# Mutating a nanobody against TnpV

The starting design was a 116-residue nanobody modelled against the TnpV protein of Negativicutes.

Target sequence: MNSKTNIDVETKYFGGMASIRRQYLKEVKPELWKELVESGEAAAYLERFEEEYSEKFSRMENRMLEKEGILGHPAPGMDWYTWMTRCTQIHEQVREILSAEIQS

Starting nanobody: QVQLQESGGGLVQAGGSLRLSCAASGNISSINGMGWYRQAPGKEREFVAGIAGGIPNYADSVKGRFTISRDNAKNTVYLQMNSLKPEDTAVYYCAAFRTRGAKLYWGQGTQVTVSS

Modelled complex:
């Protein structure tokens, strides 16, 4: 049995980054998306995409947190609320950067 | 996923002491800080104490009375509460914070009641 006939690549959840990429391909590059689906490679593509971008997200976020001296603990003199707020801001900045990249 | 289980709450007279414990389980290697928040009826949940990188932080209202510590081997954080006052009455929530992803996890809470 060909396993690709048992996977609905239009609805299966492959991860947050893969979801953004899938929607982009469907809306902006529908011929490429159709080609991936018809060749049976769409699931593998989205799985690899999610893995690669999850790793890129983690690396970029770590670098930005390390640059500010807040990875794993507050910076010297930083109160708890400020620390958590700044970590949240950095997370959102990385998300914005990568979402734009994924949709291009 | 991280799961947090509090224990040690109860009823105590003013001036007394309690020790709260919070055990973390699940994907705990990613947790950077652990701490305690509390919520009295009709009030917003407020920060009490946190510890990350071995460095404790305290709300002004509890400094000198409460001590936070962490046993990394047991993945457990403790809150020693001394000289308790009726205004310390609240549900106390354990929290865990992961800097990467800016994710905050909550326990279910334990009731602390301080009678006058």

With each chain numbered sequentially, the nanobody's CDR3 lay across a helical surface. Its Phe97, Ala102 and Leu104 covered a patch formed by the target's Trp83, Met84, Cys87 and Thr88, while its Arg100 and Gly101 reached the target's Glu61. Thr99 of CDR3 and Asn32 of CDR1 met a target loop at Gly72. Framework Phe47 and the CDR2 residues Ala52 and Asn57 gathered around the target's Trp80.

Every structure and outcome here was computed rather than measured, with the effects of mutations inferred from predicted complexes. Each step mutated the parent, meaning the best nanobody up to that point, and was compared with it.

## Step 1: Ala52 to Glu and Leu104 to Asn

This pair of mutations came out far behind in the prediction, with no reliable placement on the target. Ala52 had nestled against the target's His73, Trp80 and Trp83, and Leu104 against its Met84. Polar replacements probably suited these largely nonpolar surroundings poorly, although either could have been responsible.

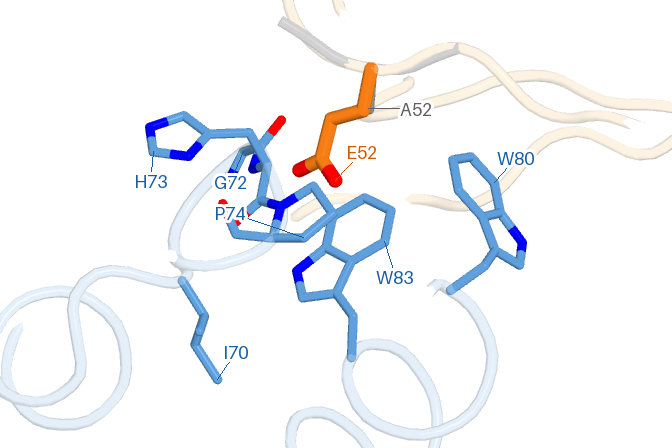
Ala52 to Glu, overlaid on the parent's pose near the target's His73, Trp80 and Trp83, with the old side chain gray, the new one orange and target residues blue. Throughout, dashed lines are the polar contacts of just the one model drawn; the text counts only contacts that most of the models share.

## Step 2: Met34 to Ile, Arg100 to Tyr and Ala102 to Ser

Together these were predicted to weaken binding greatly, leaving the complex uncertain. Met34 had only grazed the target's Trp80, but Arg100 had hydrogen-bonded to its Asn62, and Ala102 had rested on its Cys87 and Thr88. Losing that bond or adding a hydroxyl to the helical patch may have hurt.

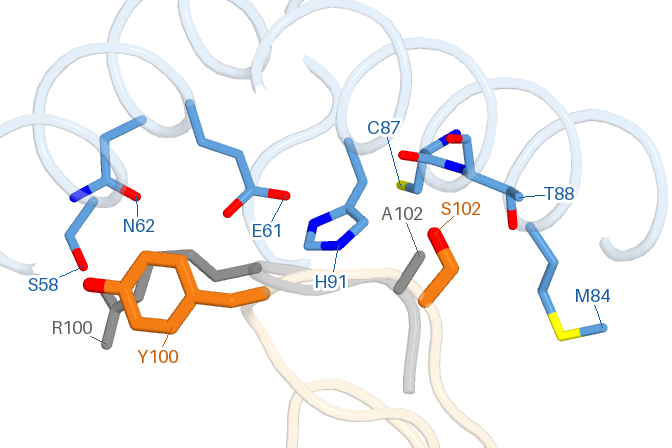
Arg100 to Tyr and Ala102 to Ser, overlaid on the parent's pose by the target's Glu61, Asn62, Cys87 and Thr88.

## Step 3: Asn57 to Asp

The Asp57 variant was predicted to bind better and became the parent. Asn57 had simply leaned on the target's Trp80. Aspartate kept that contact, added one with the target's Asp79 and hydrogen-bonded to the Trp80 backbone. A carboxylate is a good acceptor for a backbone NH, which may explain the gain.

Elsewhere, the nanobody's Asn32 reached the target's Trp83, while its Ala52 left Trp80 and its Arg100 lost the bond to Asn62.

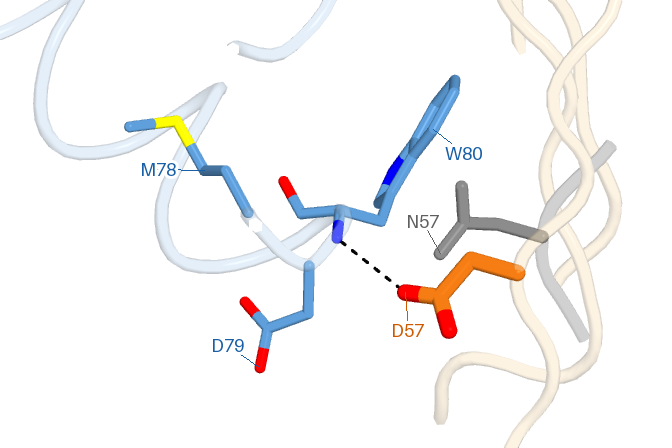
Asn57 to Asp beside the target's Met78, Asp79 and Trp80.

## Step 4: Thr99 to Ser

Serine at position 99 was predicted to bind far worse, and no dependable pose emerged. Thr99 had hydrogen-bonded to the backbone of the target's Gly72 and pressed against Gly72 and Cys87. Serine retains the hydroxyl but lacks the methyl group, so this particular parent may have relied on the extra packing.

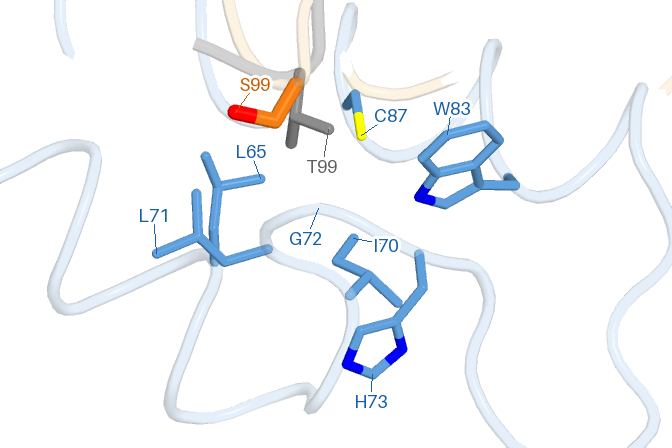
Thr99 to Ser, overlaid on the parent's pose near the target's Gly72 and Cys87.

## Step 5: Asn32 to Thr, Gly33 to Val and Arg100 to Phe

The triple mutant fell far behind in the prediction and could not be placed with confidence. Asn32 had touched the target's Gly72 and Trp83, Gly33 had skimmed its Trp80 and Trp83, and Arg100 had lain against its Glu61. Valine may have crowded the tryptophans, but its effect could not be separated from the others.

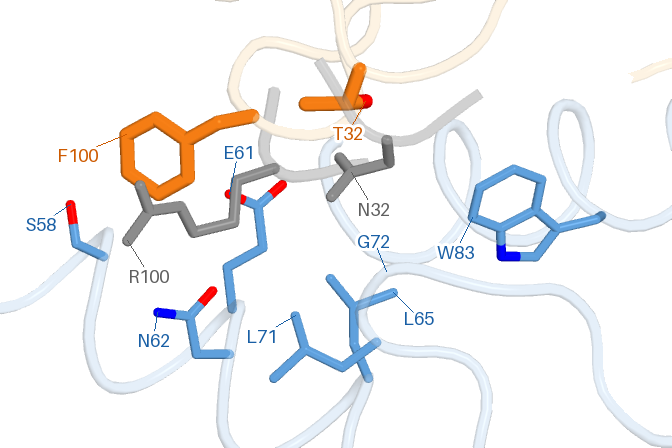
Arg100 to Phe and Asn32 to Thr with the target's Glu61, Gly72 and Trp83.

## Step 6: Phe97 to Leu

Leucine here was predicted to weaken binding sharply, with no trustworthy complex. Phe97 had spanned the target's Trp83, Met84 and Cys87. Leucine is also hydrophobic, so the result suggested that the patch favored the size and flat shape of a phenyl ring.

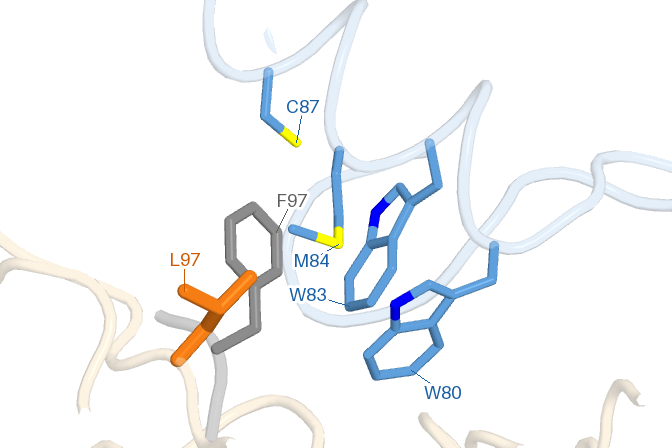
Phe97 to Leu, overlaid on the parent's pose by the target's Trp80, Trp83, Met84 and Cys87.

## Step 7: Gly50 to Ser, Arg100 to Lys and Ala102 to Ser

These mutations left the design far behind in the prediction, its position unresolved. Lysine preserved the positive charge that had sat near the target's Glu61, but that did not suffice. The serines added polar bulk where Gly50 had brushed the target's Trp80 and Ala102 had met its Cys87 and Thr88, possibly disturbing both sites.

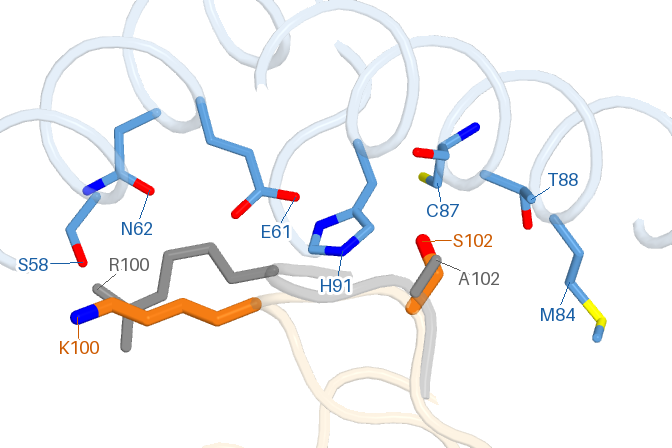
Ala102 to Ser and Arg100 to Lys, overlaid on the parent's pose near the target's Glu61, Cys87 and Thr88.

## Step 8: Gly33 to Arg, Arg100 to Met and Gly101 to Ser

Predicted binding was much worse for this combination, which yielded no credible pose. Arginine introduced a long, charged side chain where Gly33 had lain close to the target's Trp80 and Trp83. Arg100 and Gly101 had both engaged the target's Glu61, the glycine through a backbone hydrogen bond. Replacing either glycine could have been costly, so little could be concluded about methionine.

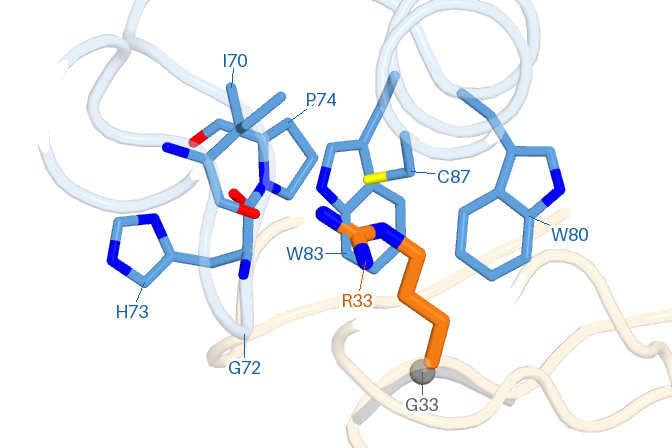
Gly33 to Arg, overlaid on the parent's pose beside the target's Trp80 and Trp83.

## Step 9: Gly50 to Val

Valine at position 50 came out far behind in the prediction, without a settled binding position. Gly50 had made only glancing contact with the target's Trp80. Its value probably lay in leaving room for the indole ring, space that a side chain would occupy.

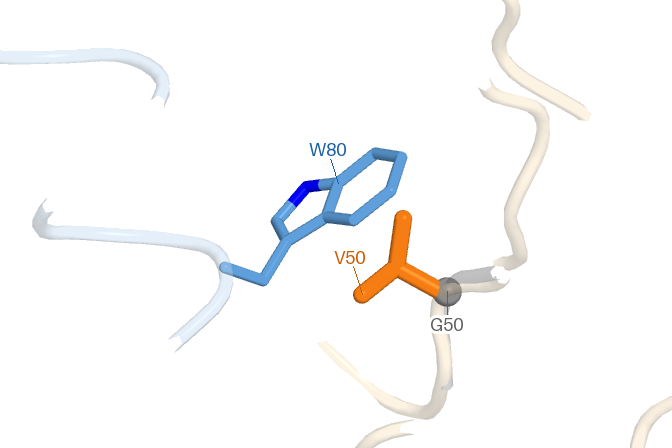
Gly50 to Val, overlaid on the parent's pose next to the target's Trp80.

## Step 10: Asn32 to Asp and Thr99 to Ser

This double mutant was predicted to bind better, and both mutations were carried forward. Asp32 touched the target's Gly72 and Trp83, as asparagine had. Ser99 kept the hydrogen bond to the Gly72 backbone but gave up threonine's packing. The nanobody's Ala52 gained contact with the target's Pro74, and its Phe97 with Trp80, although its Asp57 now lay close to the like charge of the target's Asp79.

Ser99 alone had fallen far behind this same parent in step 4, so Asp32 made the difference in that setting. Its unchanged contacts did not explain why, and it was never tried alone.

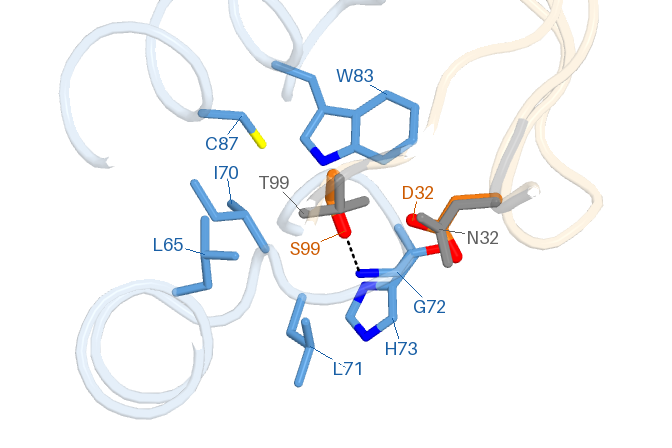
Thr99 to Ser and Asn32 to Asp with the target's Gly72, Trp83 and Cys87.

## Step 11: Ile55 to Thr, Arg98 to Ser and Arg100 to Met

The three mutations were predicted to strengthen binding and all passed into the new parent. Positions 55 and 98 had no lasting target contact before or after. Arg100 had by now been touching the target's Asn62 and Leu71; methionine kept those and extended to Ser58, Glu61 and Leu65. The nanobody's Ala102 also reached the target's His91.

A flexible, nonpolar side chain plausibly suited the two leucines better than a charged one. Met100 was thus the likeliest contributor, though it was not isolated and had fared differently with other partners in step 8.

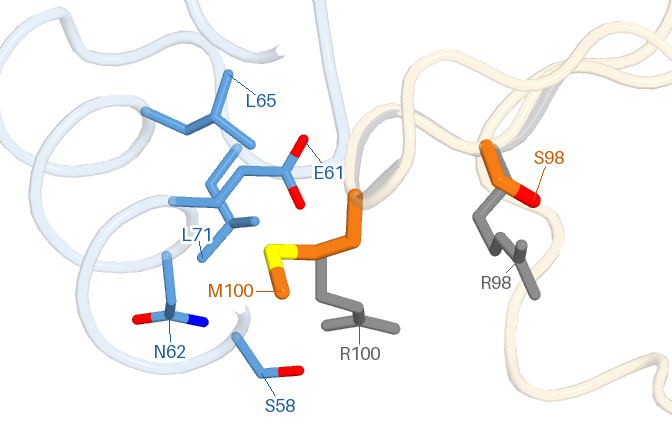
Arg100 to Met and Arg98 to Ser, shown with the target's Ser58, Glu61, Asn62, Leu65 and Leu71.

## Step 12: Phe97 to Asn

With asparagine at position 97, the nanobody was predicted to bind far worse and had no convincing pose. The ring had covered the target's Trp80, Trp83, Met84 and Cys87. A small polar amide presumably could not replace that broad nonpolar contact.

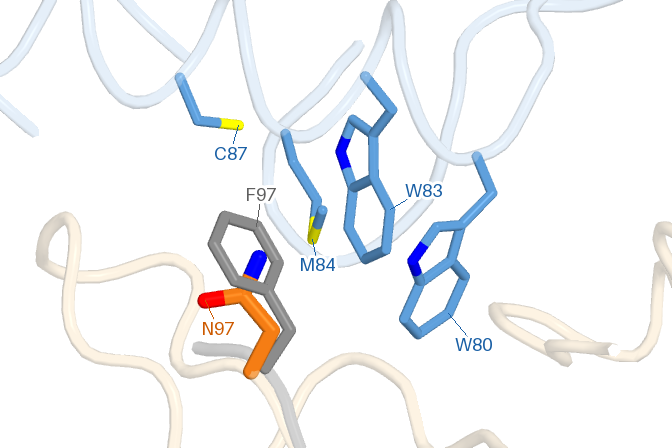
Phe97 to Asn, overlaid on the parent's pose by the target's Trp80, Trp83, Met84 and Cys87.

## Step 13: Gly50 to Met, Gly53 to Ser and Leu104 to Ile

This variant trailed the parent badly in the prediction, and its placement was unreliable. Gly50, Gly53 and Leu104 had only lightly touched the target's Trp80, His73 and Met84, respectively. Crowding by Met50 would agree with step 9, though the other mutations may have contributed.

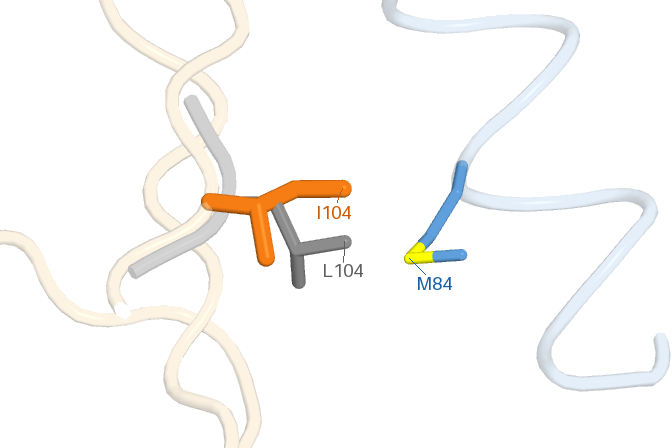
Leu104 to Ile, overlaid on the parent's pose near the target's Met84.

## Step 14: Gly35 to Asn and Phe97 to Trp

The pair was predicted to weaken binding severely, and no clear complex formed in the model. Both Gly35, faintly, and Phe97 had contacted the target's Trp80. Enlarging both may have overfilled the space around it, even though position 97 stayed aromatic.

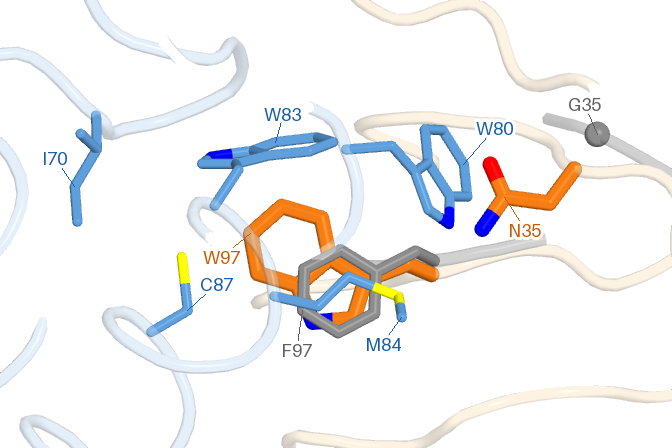
Phe97 to Trp and Gly35 to Asn, overlaid on the parent's pose by the target's Trp80, Trp83, Met84 and Cys87.

## Step 15: Asp32 to Ile, Ile51 to Glu and Ser99 to His

These changes came out far behind in the prediction, leaving the pose in doubt. They replaced Asp32 and Ser99, which had met the target's loop at Gly72, and put a charge where Ile51 had grazed its Trp80. Histidine may have been too bulky to reproduce serine's backbone hydrogen bond, but no single cause could be assigned.

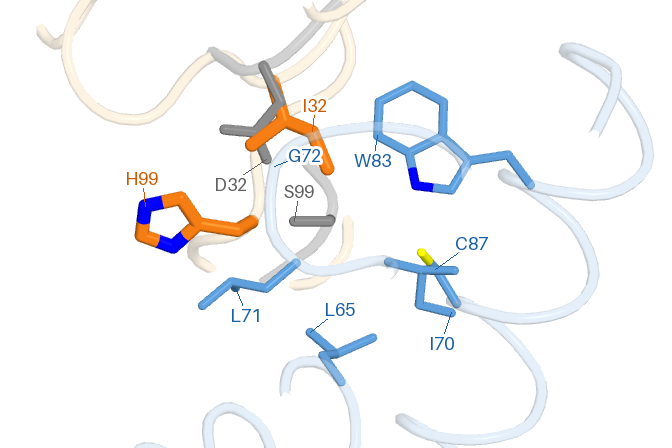
Ser99 to His and Asp32 to Ile, overlaid on the parent's pose near the target's Gly72 and Trp83.

## Step 16: Gly33 to Gln

Glutamine alone at position 33 was predicted to bind much worse, with no secure placement. Gly33 had sat at the edge of the target's Trp80 and Trp83. Alongside the earlier variants carrying valine and arginine, this suggested a site with little room, or a backbone shape that depended on glycine.

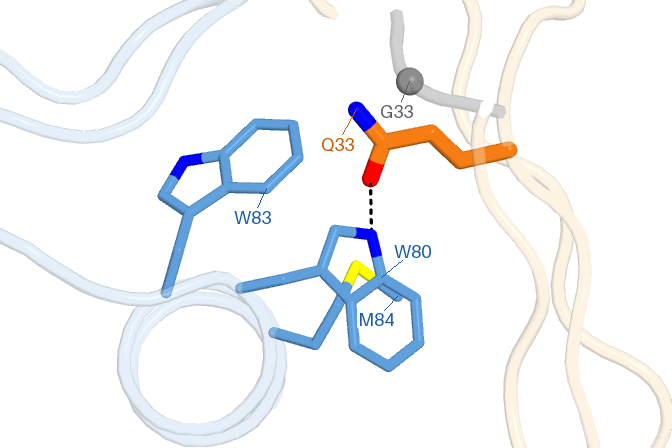
Gly33 to Gln with the target's Trp80, Trp83 and Met84.

## Step 17: Gly50 to Tyr and Phe97 to Tyr

The two tyrosines put the design far behind in the prediction, and its pose was undetermined. One placed a large ring where Gly50 had bordered the target's Trp80. The other added a hydroxyl to the ring covering the target's Trp80, Trp83, Met84 and Cys87. Crowding at position 50 could have sufficed, so tyrosine's effect at 97 remained uncertain.

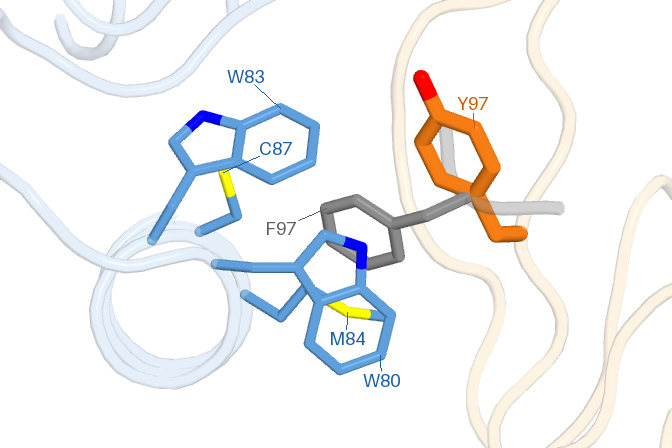
Phe97 to Tyr among the target's Trp80, Trp83, Met84 and Cys87.

## The resulting design

The best design was that of step 11, carrying Asp32, Thr55, Asp57, Ser98, Ser99 and Met100. It was predicted to bind far better than the starting nanobody, with a confidently modelled interface.

Final nanobody: QVQLQESGGGLVQAGGSLRLSCAASGNISSIDGMGWYRQAPGKEREFVAGIAGGTPDYADSVKGRFTISRDNAKNTVYLQMNSLKPEDTAVYYCAAFSSMGAKLYWGQGTQVTVSS

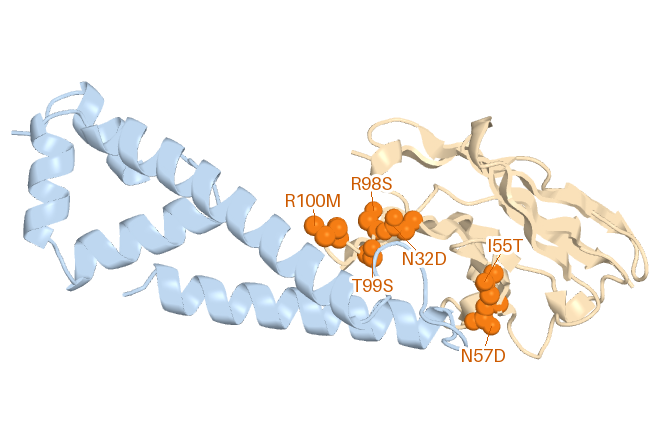
The whole final complex, with the target pale blue, the nanobody pale orange and side chains that differ from the start as orange spheres.

## What the predictions favored against TnpV

The interface centered on the target's Trp80, Trp83, Met84 and Cys87. The predictions favored phenylalanine at nanobody position 97 over this patch, with small Ala52 and Ala102 at its margins. Framework Phe47 lay against the target's Trp80, and framework Tyr37 hydrogen-bonded to it.

Around that core, they favored hydrogen bonds involving backbone: Asp57 to the target's Trp80, despite the nearby Asp79; Ser99 to its Gly72; and the Gly101 backbone to its Glu61. Serine at 99 was favored only alongside Asp32. At 100, flexible, nonpolar methionine appeared to suit the surface around the target's Leu65 and Leu71, although it arrived with other mutations.

The clearest things to avoid were replacing Phe97 and adding side chains at Gly33 or Gly50, where the target's tryptophans seemed to need room. Polar replacements at 52 and 102 and aromatic ones at 100 were also disfavored, but only in combinations, so that evidence was weaker.